# Editing a helical minibinder against a bacterial restriction endonuclease

The starting design was a 94-residue minibinder that lay with its second and third helices against a restriction endonuclease from Gammaproteobacteria.

Target sequence: MSIENIDGRVTKVQGFRGTICSVEREDYLIRKINGEPQPEVEAAKKSLLILKNNVEGLIKGLWWNDFELLIDLIFSQSGWQRVSVLGKTEKDIDLDVFSPVSQKRAFVQVKSTTNLKQFHEYYGIYKEYKQYDEMFFVYHTINENNNLEIDDPRVTVWDISRIADLVINAGLISWLIEKRT

Starting binder sequence: SKFEKKYKKKVRKQAKKIIKLTKKFIDDEQPRDSMINLLNRVIQLTDDGEYETGLREARMVLKNLPKAFVDDPAKYKIMKKEAKKLIKFAKKLV

Here is the predicted structure of the unmutated complex.
């Protein structure tokens, strides 16, 4: 038994516009009918899932330098700018980026394969560098039972699932296919 | 299935041989780890019965050898021969 409550707000229109009630009733019925899933929408959702799974497989097989380049492209396509100067600490940081929109500077570390120990080493380094507003730690493969999680709002961790979504949304599928051909 | 079990074992053994050679021949961590990652993916995909995908990754091992062996044609030639054997065995399962 499906009973919906309209918001309880009834707007009355004066005069010849007294047909508002019939218009509200028609809108109500239309919304009830459209509550069912559309076959074309479900088919599109299924196709996107298959695509995402295939994109994940392509990412996991990238050579290490192509994976780093992919992540660099994602940041570039998202409006981040590379900061031009990194000192002797370039070994500790793969990307040093700035967002003109948010005015934030980010510490980005990219690892094809990682583990919990390595993550905590870079998190410690990030905390020592006081000039960074946030940290991104990016990997597609982890030598642990679970993905990495951290309770620090300044830290964002990208796993393979998130990277695949970003690749699709940034329009990088053709680039990825070329690198895997 | 007896044929299938035979070639799963051949793929695993050959991939592990290439991993051992990779560790011996490549000093740089990043190209070494990339090669080992691909070979472990071949093993895992083959073990899981994903033979078409496993073959594709085995072909990527061969494709990336020049990137790993820029300065040593002799080691490249050895690795190329072993990668071609891996592909031959992986093809039997497809």
């Amino acid at each position: 038994m499906s009973i919906e409550n309209i918001d309880g707000r009834v707007t009355k229109v004066q005069g010849f516009r007294g047909t508002i009630c019939s218009v509200e009733r028609e809108d109500y019925l239309i919304r009830k009918i459209n509550g069912e899933p559309q076959p074309e929408v479900e088919a599109a959702k299924k196709s996107l899932l298959i695509l995402k799974n295939n994109v994940e497989g392509l990412i996991k097989g990238l050579w290490w330098n192509d994976f780093e380049l992919l992540i660099d492209l994602i940041f570039s396509q998202s409006g981040w700018q590379r900061v031009s100067v990194l000192g002797k600490t370039e070994k500790d940081i793969d990307l040093d980026v700035f967002s003109p929109v948010s005015q934030k500077r980010a510490f980005v570390q990219v690892k094809s394969t990682t583990n919990l120990k390595q993550f905590h080493e870079y998190y410690g380094i990030y905390k020592e560098y006081k000039q960074y507003d946030e940290m991104f730690f990016v990997y597609h493969t982890i030598n642990e039972n679970n993905n990495l999680e951290i309770d620090d709002p300044r830290v964002t961790v990208w796993d393979i699932s998130r990277i695949a979504d970003l690749v699709i949304n940034a329009g990088l599928i053709s680039w990825l296919i070329e690198k895997r051909t | 299935s007896k044929f299938e079990k035979k070639y799963k074992k051949k793929v695993r053994k050959q991939a592990k041989k290439i991993i051992k050679l990779t560790k011996k021949f490549i000093d740089d961590e990043q190209p070494r780890d990339s090669m080992i990652n691909l070979l472990n993916r071949v093993i895992q995909l083959t073990d899981d019965g994903e033979y078409e995908t496993g073959l594709r990754e085995a072909r990527m091992v061969l494709k990336n050898l020049p990137k790993a062996f820029v300065d040593d044609p002799a080691k490249y030639k050895i690795m190329k021969k072993e990668a071609k054997k891996l592909i031959k065995f992986a093809k039997k399962l497809v």

Binder residues Pro31, Ser34, Met35, Leu38, Asn64, Lys67 and Ala68 gathered around the target's Trp63 and Trp64, while binder Glu57 and Met60 met target Arg180. All structures and outcomes here were computed, and none was checked by experiment.

## Round 1: E57V

Valine replaced binder Glu57, which formed a salt bridge with target Arg180. Predicted affinity decreased sharply, and the variant could not be placed reliably. Removing a negative charge near the arginine was the likely cause.

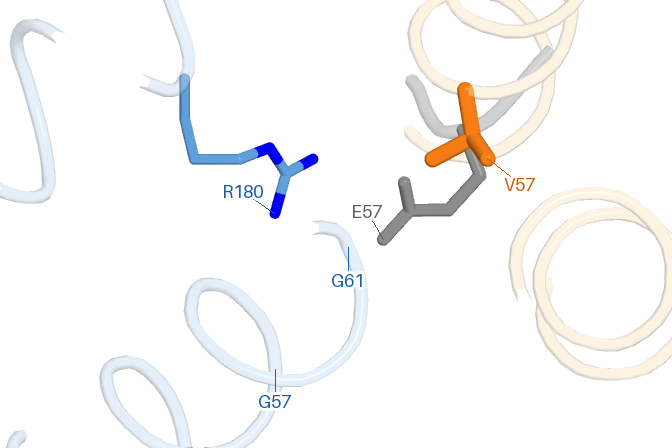
E57V near target Gly57, Gly61 and Arg180, with the old side chain gray, the new one orange and target residues blue. Throughout, dashed lines are the polar contacts of just the one model drawn; only those that persist from model to model count as bonds in the text.

## Round 2: R41H/K63D/A68R

Binder Arg41 had rested against target Lys60, Lys63 had hydrogen-bonded to the target backbone at Thr181, and Ala68 had touched target Trp63. The variant was a far poorer predicted binder, with no dependable position. Arginine may have crowded the tryptophan, but the edits were not separated.

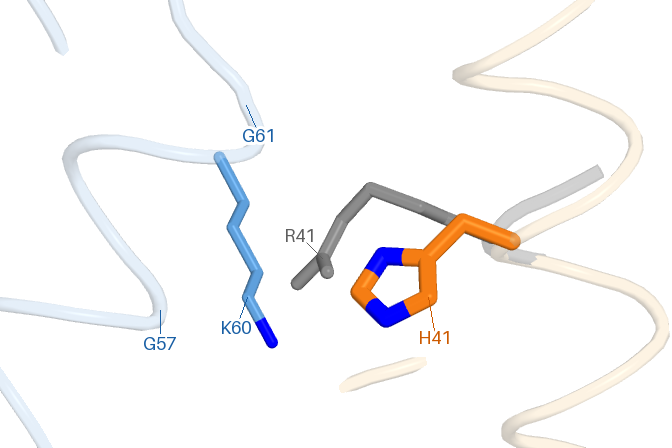
R41H, overlaid on the earlier pose, with target Gly57, Lys60 and Gly61.

## Round 3: M60A/K63I/K67S

In the binder, Met60 lay against target Arg180, Lys63 bonded to target Thr181, and Lys67 touched target Trp63 while pairing with Asp66. The combination was predicted to bind worse. Ala60 and Ile63 made no lasting contact. New hydrogen bonds, from Ser67 to target Trp63 and from binder Glu29 to target Gln118, apparently did not offset the losses.

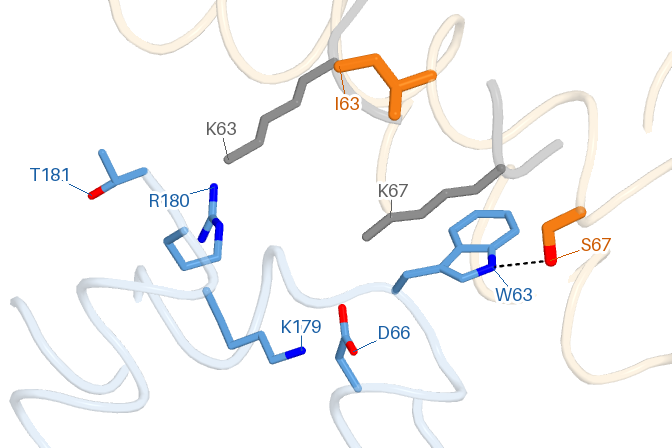
K67S and K63I beside target Trp63, Asp66, Arg180 and Thr181.

## Round 4: Q30S/M35W/L38V

Binder Gln30 had contacted target Trp64 and Glu68, Met35 had touched target Trp63, and Leu38 had covered target Gly61 and Trp63. Predicted affinity was much lower, and the binding position became uncertain. Resizing these side chains together probably spoiled the fit around the tryptophans.

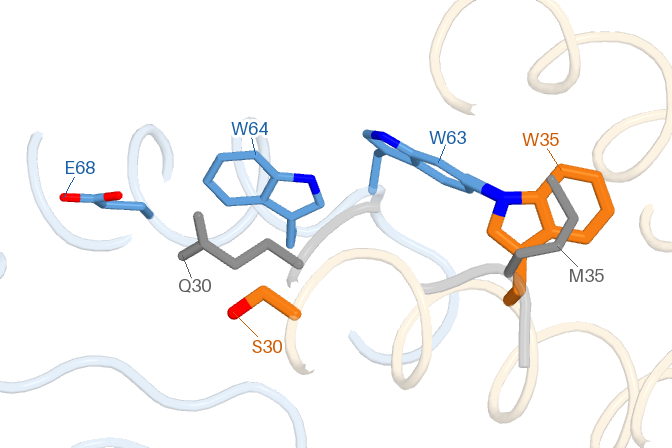
Q30S and M35W with target Trp63, Trp64 and Glu68.

## Round 5: F25W/D27K/K67D

Binder Phe25 and Asp27 had no lasting target contact, whereas Lys67 met target Trp63 and Asp66. This variant was a better predicted binder and became the best design so far. Asp67 gave up the salt bridge but hydrogen-bonded to target Trp63 and Trp64, and binder Pro31 gained contact with Trp63. A carboxylate suits tryptophan's ring NH, although the other edits, still out of contact, may have contributed.

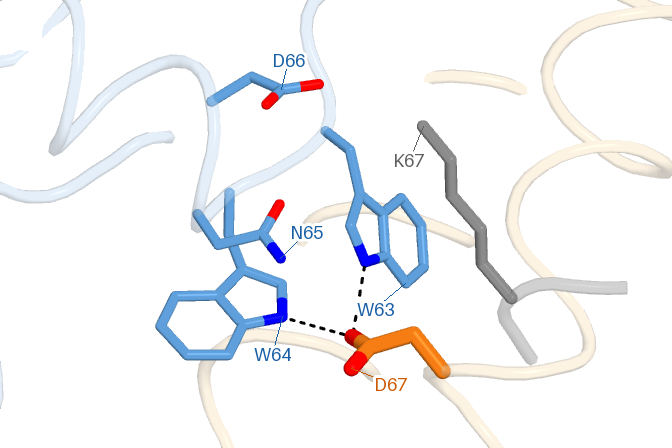
K67D beside target Trp63, Trp64, Asn65 and Asp66.

## Round 6: E57S

Binder Glu57, still paired with target Arg180, became serine. The design was predicted to bind far worse and lacked a reliable pose. Polar serine served no better than valine, suggesting that the charge mattered.

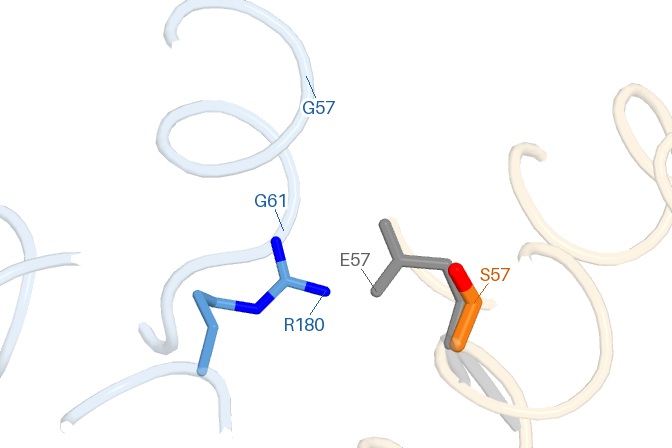
E57S, superimposed on the earlier pose, with target Gly57, Gly61 and Arg180.

## Round 7: P31I

Isoleucine replaced binder Pro31, which sat against target Trp63 and Trp64. Predicted affinity decreased. Ile31 touched both rings, but binder Ala68 lost contact with Trp63, so the bulkier side chain may have shifted the neighboring packing.

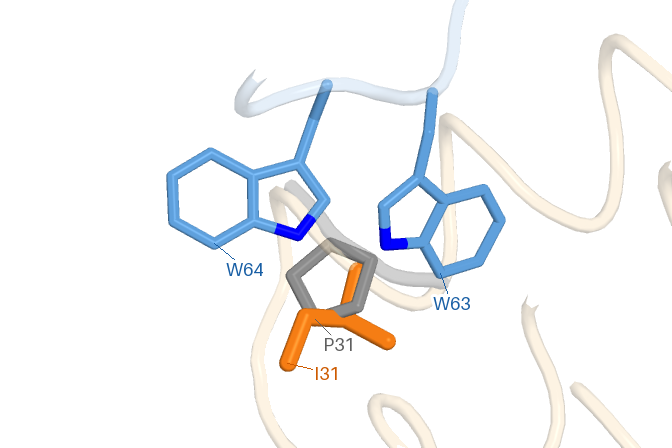
P31I against target Trp63 and Trp64.

## Round 8: R41W

Binder Arg41, here hydrogen-bonded to the backbone of target Gly57 and resting on Lys60, became tryptophan. The result was a poorer predicted binder. Trp41 touched both residues without the hydrogen bond. Binder Asn37 traded its bond to the target's Lys60 backbone for one to Thr113, and binder Pro31 lost target Trp63, suggesting that the large ring displaced the helix.

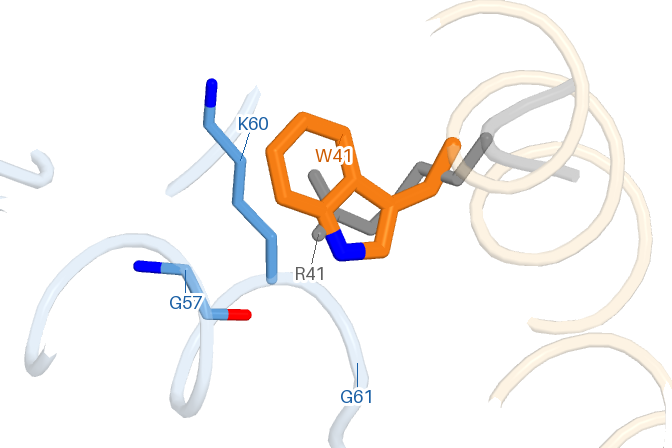
R41W near target Gly57, Lys60 and Gly61.

## Round 9: M60L

Leucine replaced binder Met60, which lay along target Arg180. Predicted affinity was lower. Leu60 only grazed target Gly61 and Arg180, probably because its branched side chain lacked methionine's reach.

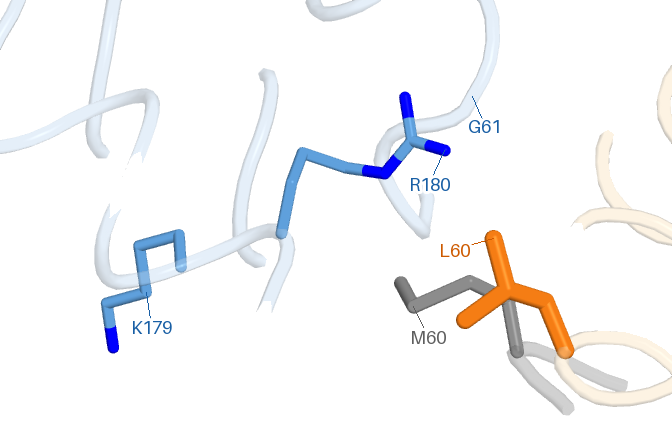
M60L with target Gly61, Lys179 and Arg180.

## Round 10: S34I/L38F/R56S

Binder Ser34 had nestled against both target tryptophans and hydrogen-bonded to the Trp64 backbone. Leu38 had covered target Gly61 and Trp63, and Arg56 had sat near the like charge of target Arg180. Predicted affinity decreased greatly, and no trustworthy pose emerged. Added bulk and the missing serine hydroxyl were plausible causes, though neither was tested alone.

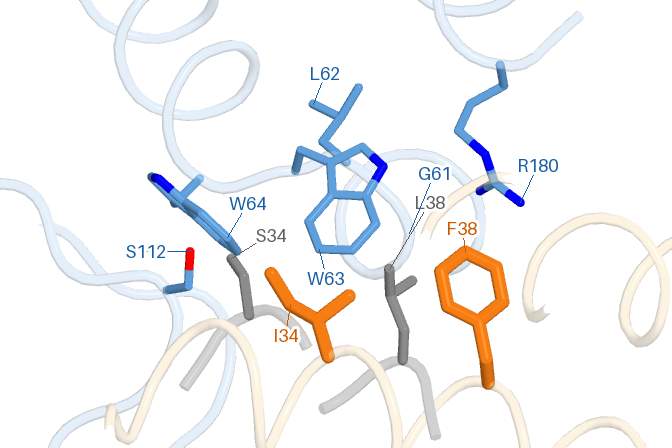
S34I and L38F near target Gly61, Trp63 and Trp64.

## Round 11: E29Y/Q30M/R41H

Binder Glu29 had a salt bridge to target Lys111 and a hydrogen bond to Gln118. Gln30 bonded to target Glu68, and Arg41 to the target's Gly57 backbone. The variant was predicted to bind much worse and could not be positioned with confidence. Giving up these polar interactions together may explain the drop.

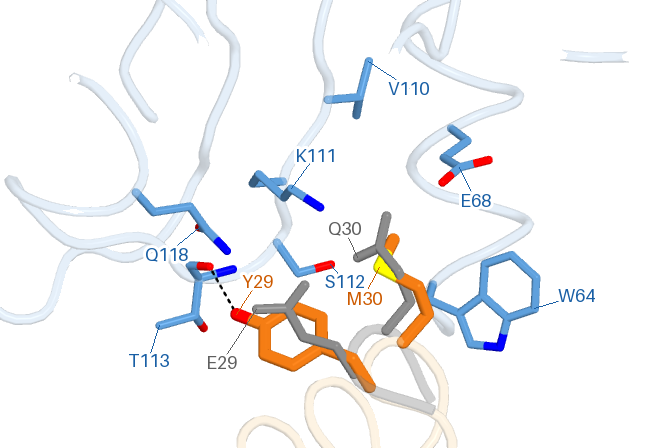
Q30M and E29Y among target Trp64, Glu68, Lys111 and Gln118.

## Round 12: Q30K

Lysine replaced binder Gln30, which touched target Trp64 and hydrogen-bonded to Glu68. Predicted affinity increased, and the edit was carried forward. Lys30 kept the tryptophan contact and formed salt bridges with target Glu68 and Asp94. Its long nonpolar stem and positive tip appeared well matched to an aromatic ring bordered by acids.

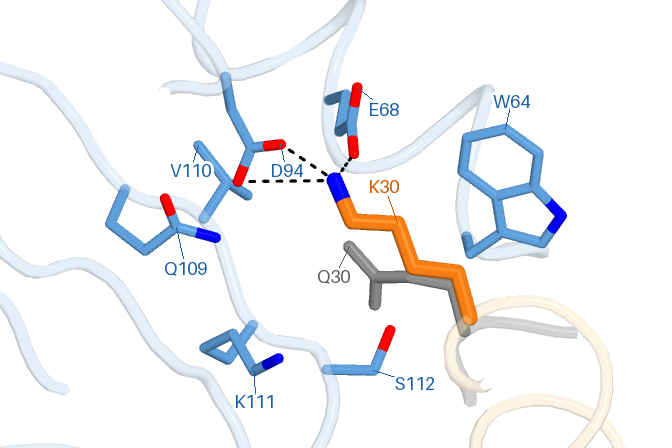
Q30K with target Trp64, Glu68 and Asp94.

## Round 13: K8Q/R41L/T53A

Binder Lys8 and Thr53 had no persistent target contact, while Arg41 met target Gly57 and Lys60. Predicted affinity was essentially unchanged, and the edits were not kept. Leu41 still touched Lys60, and the other new residues stayed out of contact. The arginine's hydrogen bond therefore seemed dispensable.

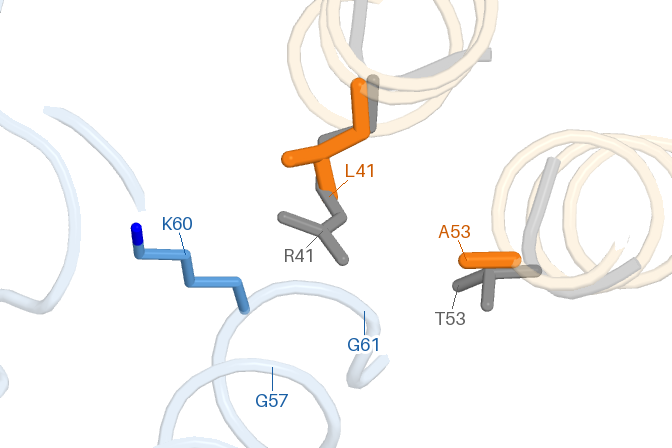
R41L and T53A, shown with target Gly57, Lys60 and Gly61.

## Round 14: V42T/D47A/E57D

Binder Val42 and Asp47 made no lasting target contact, and Glu57 paired with target Arg180. The variant was predicted to bind better and became the best design so far. Thr42 and Ala47 remained out of contact, and Asp57 lost the salt bridge, only brushing target Gly61. Binder Lys30 gained a hydrogen bond to the target's Val110 backbone, Arg41 moved against target Gly61 and near Arg180, and Ala68 left target Trp63.

These contacts did not clearly explain the gain, and no edit was isolated. Unlike valine and serine, however, aspartate preserved the negative charge, which may have mattered more than the salt bridge itself.

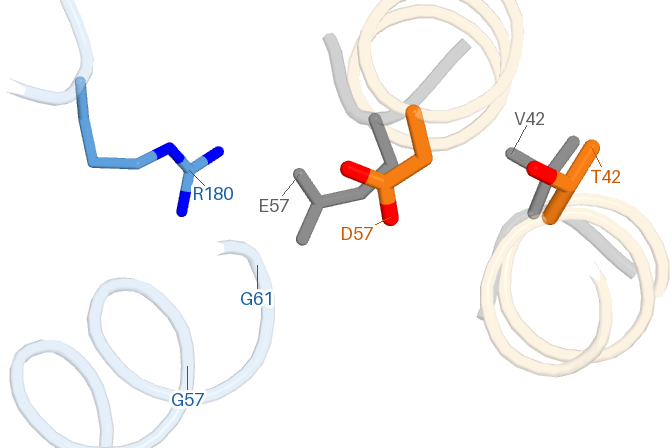
E57D and V42T, shown with target Gly57, Gly61 and Arg180.

## Round 15: P31Y/S34F/D57T

Binder Pro31 and Ser34 had fitted against the target tryptophans, and Asp57 had lightly touched target Gly61. This was a much poorer predicted binder, without a dependable pose. The aromatic replacements may have overfilled the site, and threonine removed the negative charge, so either could have been responsible.

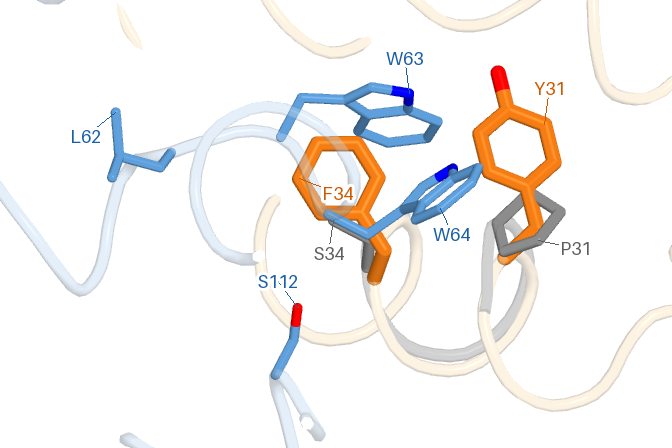
S34F and P31Y, overlaid on the earlier pose, with target Trp63 and Trp64.

## Round 16: N37S

Serine replaced binder Asn37, which hydrogen-bonded to the target's Lys60 backbone and touched Thr113. The variant was predicted to bind about as well and was not adopted. Ser37 kept only the Thr113 contact. Binder Asp33 also reached Thr113, and binder Arg41 exchanged its contact with target Gly61 for a bond to the Gly57 backbone, perhaps compensating.

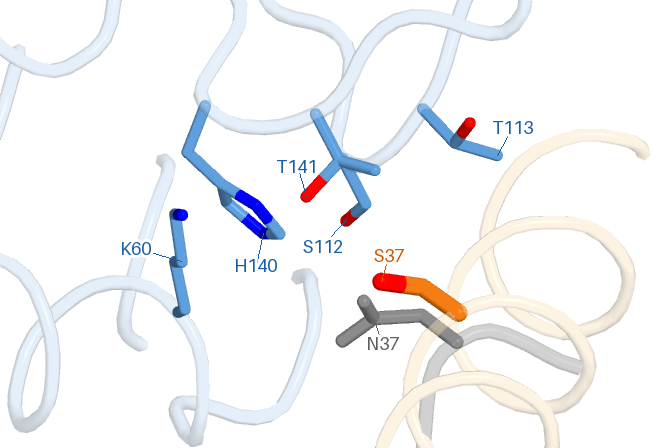
N37S near target Lys60, Ser112 and Thr113.

## The final design and the target's preferences

The best design overall came from round 14 and carried F25W/D27K/Q30K/V42T/D47A/E57D/K67D. Its interface was modelled with confidence, and its predicted affinity was far higher than that of the starting design.

Final binder sequence: SKFEKKYKKKVRKQAKKIIKLTKKWIKDEKPRDSMINLLNRTIQLTADGEYETGLRDARMVLKNLPDAFVDDPAKYKIMKKEAKKLIKFAKKLV

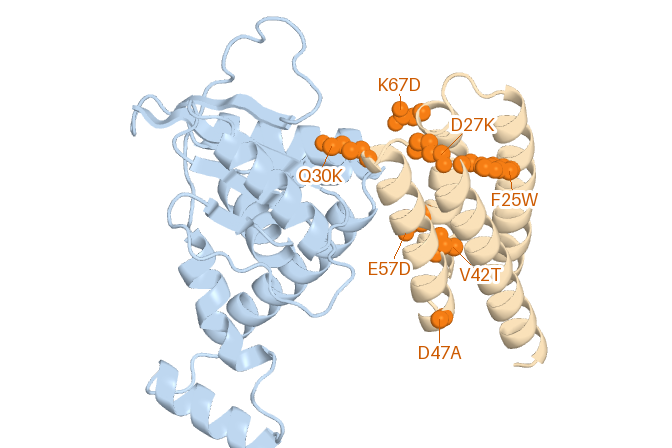
The final complex, with the target pale blue, the binder pale orange and side chains differing from the start as orange spheres.

The predictions favored a close fit around target Trp63 and Trp64. Binder Pro31, Ser34, Met35 and Leu38 supplied compact or aliphatic side chains, while Asn64 and Asp67 supplied hydrogen-bond acceptors. Beside this core, the clearest preference was for lysine at binder position 30, facing target Glu68 and Asp94. Acidic binder residues Glu29 and Asp33 complemented target Lys111.

Near target Arg180, the predictions favored an acid at binder position 57 and methionine over leucine at 60, although neither was a firm contact in the final model. Binder positions 37 and 41 were more forgiving, accepting serine and leucine respectively. The changes to avoid were neutralizing position 57, placing tryptophan at 41 and enlarging Pro31. Extra bulk at 34, 35, 38 or 68 also appeared unfavorable, but was tested only alongside other edits.